Mutating a minibinder against a PDZ domain-containing protein

The target is a PDZ domain-containing protein from Polarella glacialis.

Target sequence: MTSILTSTGGKLGLDLDVTDEDICMLKGVREGYRIEEWNSSCPPDKVVKAWDRLLFVNDQSGNLGKLVQMMQVQGMLKLTFQRPTELKVQLQNEGGIMSIGLSFYAGAAGLVIAEVKDGLLKKWCQENKVHIKASDRIRTVNGLEGSPDELLRELQTSTTLELDILMWQ

Starting binder sequence: GILDVRISDKYLLVIYEDEDGNKKLAVKEVEDPSKVDEDTIKALKSDKDKVFDLDEDGTYVGP

A model of the two together, with the target as the first chain:
Amino acid sequence: MTSILTSTGGKLGLDLDVTDEDICMLKGVREGYRIEEWNSSCPPDKVVKAWDRLLFVNDQSGNLGKLVQMMQVQGMLKLTFQRPTELKVQLQNEGGIMSIGLSFYAGAAGLVIAEVKDGLLKKWCQENKVHIKASDRIRTVNGLEGSPDELLRELQTSTTLELDILMWQ
Amino acid sequence: GILDVRISDKYLLVIYEDEDGNKKLAVKEVEDPSKVDEDTIKALKSDKDKVFDLDEDGTYVGP
């Protein structure tokens, strides 16, 4: 986890994905603002980047609404970010997208997982002793980093699937 | 028009398009979520201190 102490006297430059209220994820860091300034001088392992979660504002956690409201305070801000864990899943999907057993929706980036139902992904998770939860997110499909529509199209058309899934637990 | 309304952990969050087509995020803490109605949302959208800009992709462009 990386904590940044900054003031509210300038813009932060955080692009937050608001499509999922439970995991407040960065879509990116805007050029020319305070978080990029931090990134330019911090240790490499403390760089804040896309796909990080905003976990705490002034040592308090909460859903998106709470975190957004807390960032409006005047004075000093302490922002704590959490790097996701990456999971690589490989599936042979001859039965089409419905055989995967995955309910999801488009984020501002990636596909947000709503539920893992009975199907290929749940079986893979059981065999590999991992747990994919609601609010976990598909970042790439078969190495494709694209729009949610491009990711969905790849899921629908490919029989060999490699999924990069991000988790913040 | 209203694009999304969420209430979680006593925070009301409203995503909408204004008359110019600009996406907005409005956020407030509410004491009783069961009492949130159209008048609550209308009042929230009028409270400039609680309304924030979103970009075209629906990304909150921070403070």

Every structure and binding effect described here is a computed prediction, not a measurement.

The first step, T59E, changes a binder loop threonine that rests against the target's Asp15 and Leu16. The binder with T59E is predicted to be a weaker hit than the starting design, which remains the incumbent, the best design so far. The glutamate cannot be placed reliably, but a negative charge so near the target's Asp15 is a plausible liability.

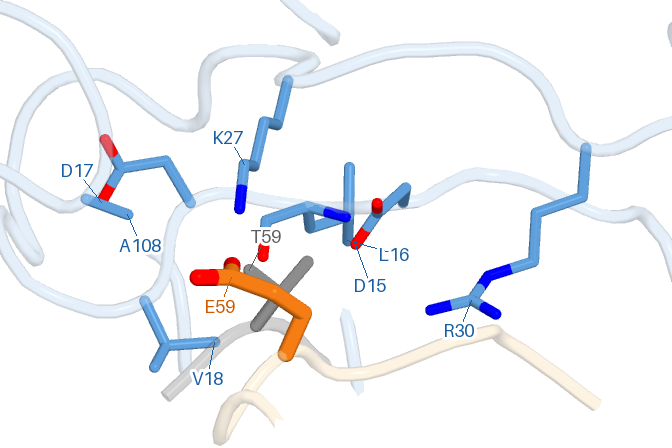
T59E near the target's Asp15, Leu16 and Lys27, with the old side chain in gray, the new one in orange and target residues in blue. These views use one predicted model apiece and draw its polar contacts as dashes; the discussion ignores those that don't recur across predictions.

The second step pairs Y11P with V27M. On neighboring binder strands, Tyr11 lies against the target's helical Gly65, Lys66 and Gln69, and Val27 against Gly65. With both mutations, the binder is expected to bind less tightly, and they are dropped. The pose is uncertain and neither mutation is isolated, although proline removes an aromatic surface and generally suits a strand poorly.

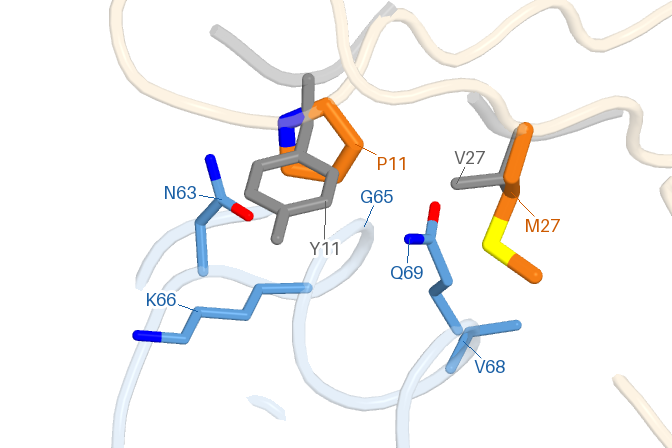
Y11P and V27M laid onto the earlier design's pose, by the target's Gly65, Lys66 and Gln69.

Next, E29G removes the side chain of a binder strand residue that has a backbone hydrogen bond to the target's Gln69. In the prediction, E29G renders the binder about as potent at binding as before, and the incumbent stays. No dependable pose emerges, but the result suggests that the glutamate side chain contributes little.

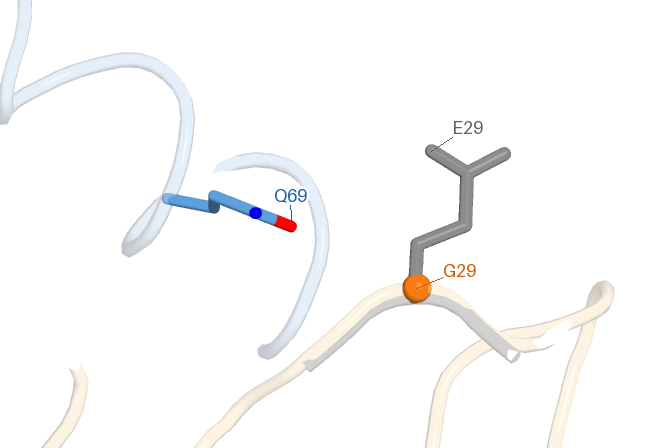
E29G beside the target's Gln69.

V61N alters a valine in the binder's C-terminal loop that leans on the target's Arg30. The model estimates that V61N boosts binding greatly, and the variant becomes the incumbent. Asn61 keeps that contact and adds hydrogen bonds to the target's Asp15, Arg30 and Leu14 backbone, while its main chain pairs with Gly13 and Leu14. An amide can both donate and accept hydrogen bonds, which probably suits this polar strand edge better than valine's methyl groups do.

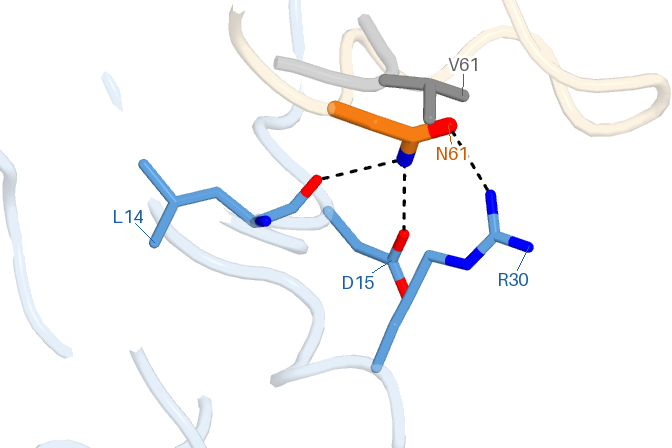
V61N with the target's Leu14, Asp15 and Arg30.

S8K acts on the binder's first strand, where Ser8 touches the target's Glu21 and hydrogen-bonds to Asn63 through both backbone and side chain. The binder with S8K is a stronger predicted hit and takes over as incumbent. Lys8 retains the Glu21 contact and the backbone bond and forms a salt bridge with the target's Asp22. A positive charge on this acidic loop seems to outweigh losing the serine's side-chain bond and the pairing of binder Asn61 with target Gly13.

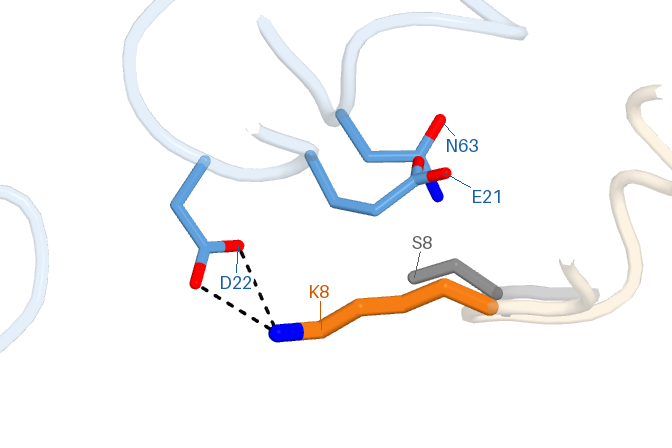
S8K among the target's Glu21, Asp22 and Asn63.

R6K and D9E then arrive together. The binder's Arg6, on the same strand, hydrogen-bonds to the backbone of the target's Val18 and forms a salt bridge with Glu21, while its loop residue Asp9 only grazes the target's Asn63. With this pair, the binder is expected to bind much less tightly, so neither is kept. Lys6 bonds to the target's Thr19 backbone and touches Glu21 without a salt bridge, Glu9 stays peripheral, and binder Asn61 loses a bond to target Leu14. The cost cannot be assigned to either mutation alone.

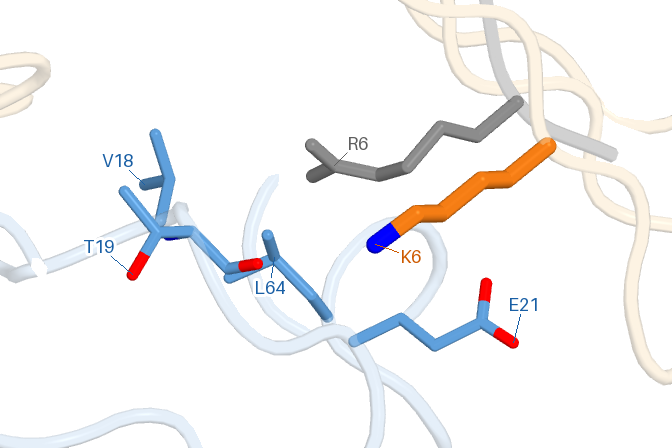
R6K near the target's Val18, Thr19 and Glu21.

The seventh step combines Y11W and L13I on the binder's second strand. In the incumbent, Tyr11 covers the target's Gly65 and Lys66, and Leu13 meets Leu64. Together they render the binder far more potent in predicted binding, and both are carried forward. Trp11 spreads across the target's Asn63, Gly65, Lys66 and Gln69, and Ile13 reaches both Leu64 and Gly65. Glycine leaves a flat patch on a helix, so broader coverage there is a likely explanation, though this step does not separate the two contributions.

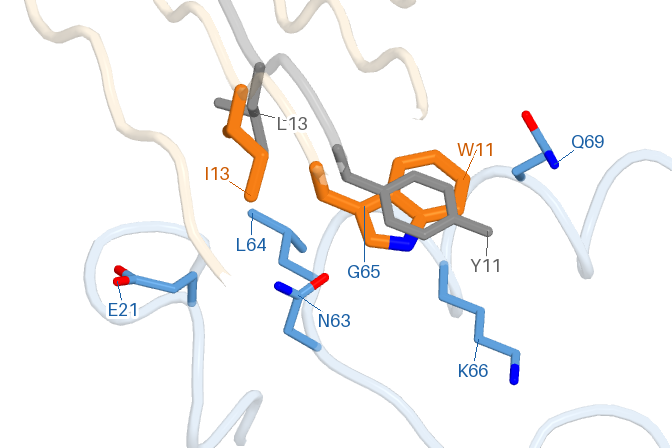
Y11W and L13I against the target's Asn63, Leu64, Gly65, Lys66 and Gln69.

L25W enlarges a leucine on the binder's third strand that sits against the target's Val68. The model estimates that L25W sharply diminishes binding, and leucine stays. The tryptophan reaches the target's Val18 and Leu64 as well as Val68, but binder Ile13 loses its hold on Leu64 and Gly65. The large ring apparently gains contacts by displacing a neighbor.

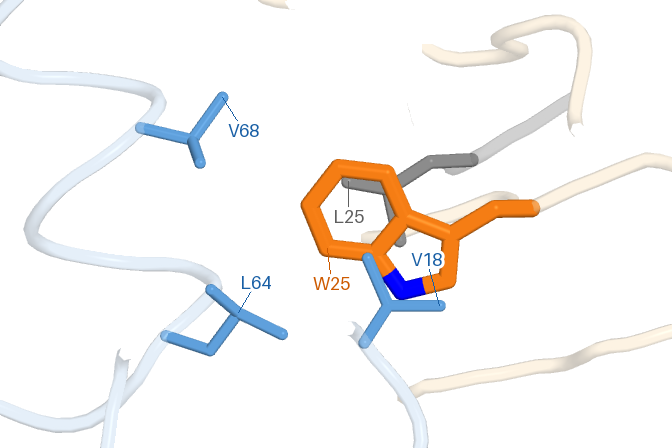
L25W with the target's Val18, Leu64 and Val68.

Y60R replaces a binder loop tyrosine that pairs with the backbone of the target's Leu16, nestles among Leu16, Val68 and Met71, and hydrogen-bonds to Gln72. The binder with Y60R is predicted to be a much weaker hit and is discarded. The pose shifts, leaving Arg60 beside the target's similarly charged Lys11, and the salt bridges from binder Asp55 and Asp57 to target Arg30 and Lys27 disappear. The tyrosine probably anchors the loop in a hydrophobic pocket that a charged group cannot fill comfortably.

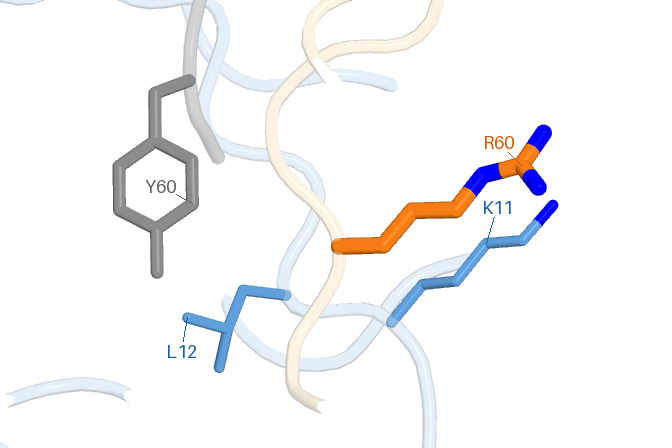
Y60R near the target's Lys11 and Leu12, with the old binder laid onto the new pose.

L54Y and T59D both fall in the binder's C-terminal loop, where Leu54 touches the target's Val18, and Thr59 touches Asp15, Leu16 and Lys27. With these mutations, the binder is expected to bind far less tightly, and the incumbent stands. Neither residue can be located with confidence. As with T59E, an acid near the target's Asp15 is suspect, but the bulkier tyrosine may also be responsible.

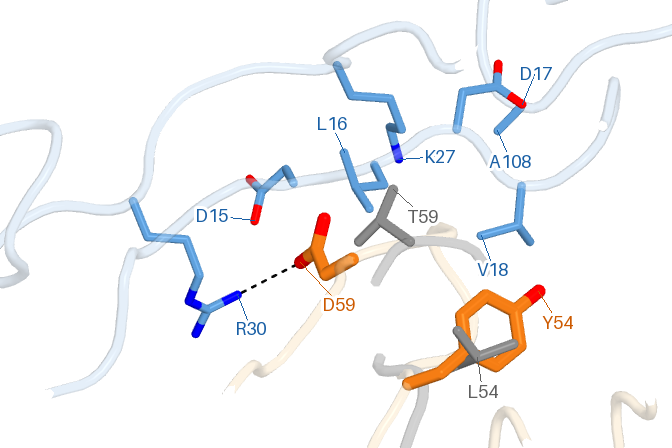
L54Y and T59D by the target's Asp15, Leu16, Val18 and Lys27.

V27S puts a hydroxyl where the binder's Val27 meets the target's Gly65. It renders the binder much less potent in predicted binding and is not retained. Ser27 still touches Gly65 and gains hydrogen bonds to the target's Gln69, but binder Leu25 comes off Val68 and binder Pro63 loses its backbone bond to Leu12. The new polar bonds seem a poor exchange for the fit of a branched, nonpolar side chain.

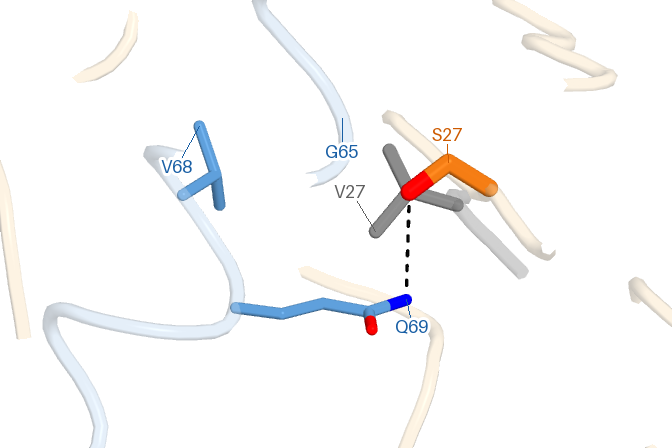
V27S with the target's Gly65, Val68 and Gln69.

W11Y returns binder position 11 to tyrosine, replacing the ring that spans the target's Asn63, Gly65, Lys66 and Gln69. The model estimates a steep fall in binding, so tryptophan stays. Tyr11 covers only Gly65 and Lys66. Because Ile13 remains in place, this step isolates the value of the tryptophan, which likely comes from its wider face on the helix.

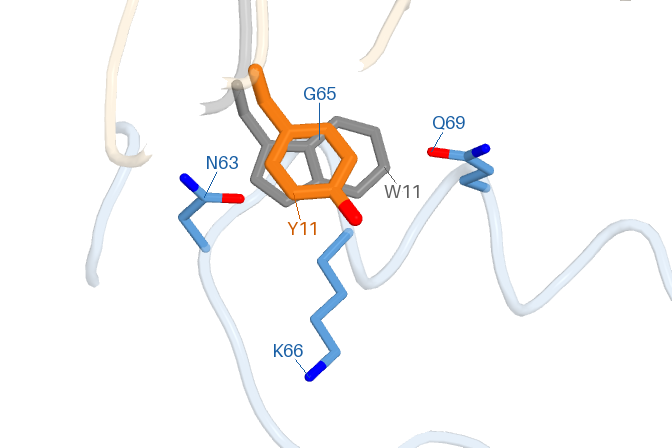
W11Y over the target's Asn63, Gly65, Lys66 and Gln69.

G62L adds a side chain to the binder's penultimate residue, which only brushes the target's Leu12 and Met71. The binder with G62L is a far weaker predicted hit, and glycine is kept. Leu62 contacts the target's Leu12, Leu14 and Met71 and pairs with the Leu14 backbone, yet binder Asn61 loses its pairing with Gly13 and binder Leu25 leaves Val68. The tail may need glycine's small size or flexibility for the rest of the binder to sit properly.

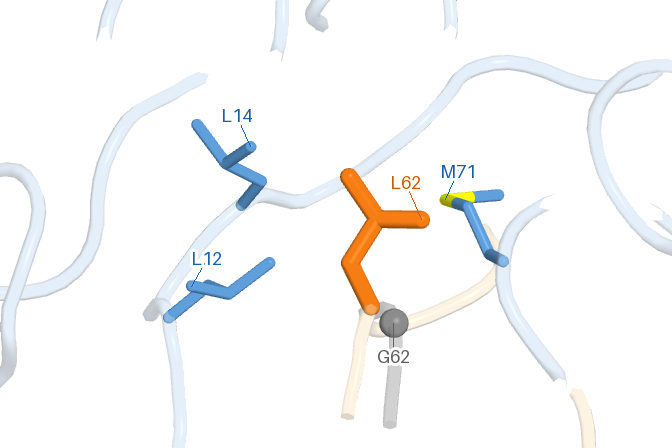
G62L among the target's Leu12, Leu14 and Met71.

L25F comes together with P63A. The binder's Leu25 rests on the target's Val68, and its terminal Pro63 touches Met71 and pairs with the Leu12 backbone. With both, binding is expected to be much looser, and the pair is rejected. Phe25 adds a contact with the target's Val18, and Ala63 keeps Met71 but pairs with Gly13 and Leu14 instead. Binder Ile13 loses Gly65, and binder Asp55 loses its salt bridge to Arg30. Crowding like that seen with L25W, a repositioned tail, or both could account for the result.

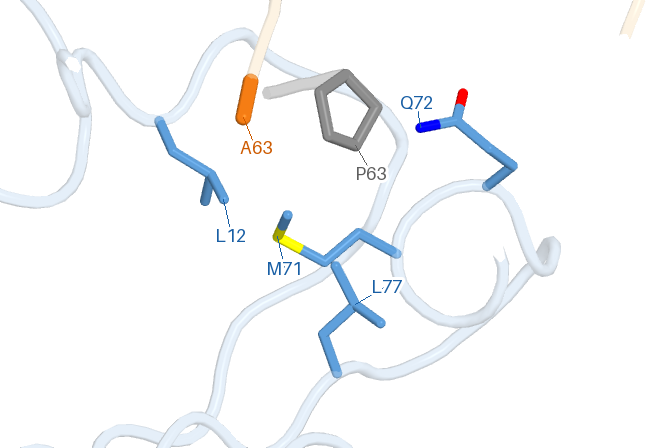
P63A near the target's Leu12, Met71 and Gln72.

I13F introduces a ring where the binder's Ile13 lies on the target's Leu64 and Gly65. In the prediction it renders the binder less potent at binding, and isoleucine remains. Phe13 touches the target's Glu21 and Leu64 but not Gly65, while binder Lys8 loses its backbone bond to Asn63 and binder Leu25 moves from Val68 to Leu64. The ring probably disturbs a closely fitted cluster.

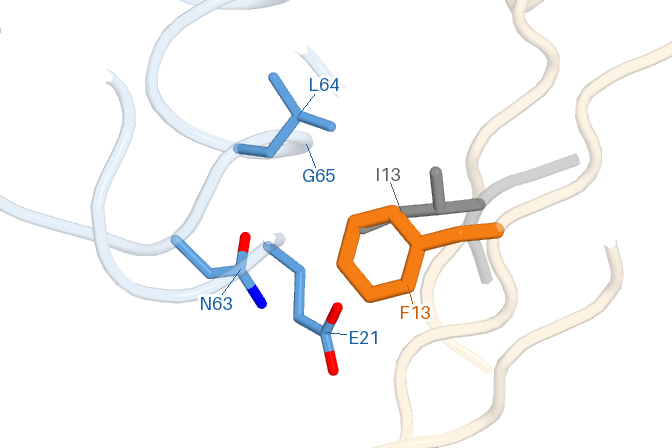
I13F with the target's Glu21, Leu64 and Gly65.

R6V replaces the binder arginine that hydrogen-bonds to the backbone of the target's Val18 and Thr19 and forms a salt bridge with Glu21. The model estimates that binding hardly changes, and the incumbent is retained. Val6 simply rests against Glu21. The arginine's bonds therefore look dispensable, perhaps because water competes for them, and their loss is a doubtful explanation for the result with R6K and D9E.

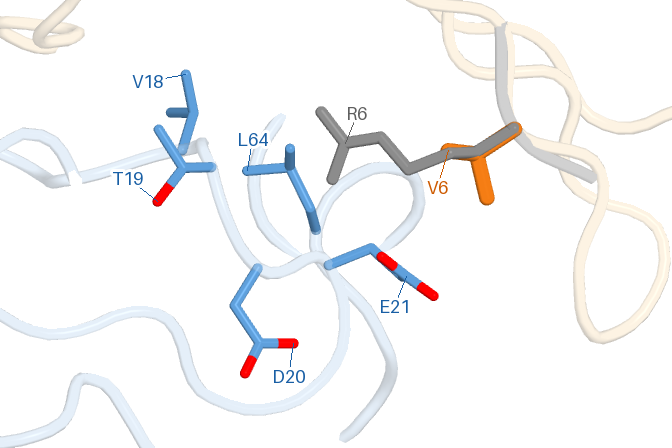
R6V near the target's Val18, Thr19 and Glu21.

The best design overall carries S8K, Y11W, L13I and V61N. It is predicted to bind far better than the starting design, and its interface is modelled with confidence.

Final binder sequence: GILDVRIKDKWLIVIYEDEDGNKKLAVKEVEDPSKVDEDTIKALKSDKDKVFDLDEDGTYNGP

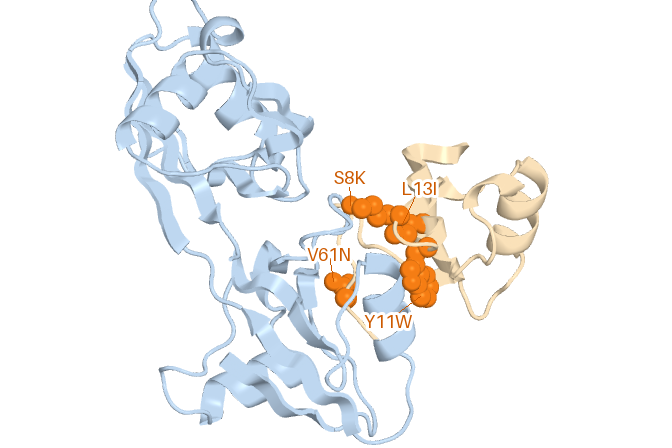
The final complex, with the target in pale blue, the binder in pale orange and side chains that differ from the start as orange spheres.

The predictions favor a binder that holds both the target's strand around Leu14 and Leu16 and its helix from Leu64 to Met71. Along the strand, they favor an aromatic anchor at binder position 60, a hydrogen-bonding amide at 61 and glycine at 62, with neutral threonine at 59. Against the helix, they favor tryptophan at binder position 11 and modest aliphatic side chains at 13, 25 and 27. Lysine at binder position 8 complements the target's Glu21 and Asp22, whereas positions 6 and 29 appear more tolerant.

The predictions argue against an acid at binder position 59, arginine at 60, serine at 27, aromatic rings at 13 or 25 and leucine at 62. Extra contacts at one position are expected to help little when they unseat the residues around it.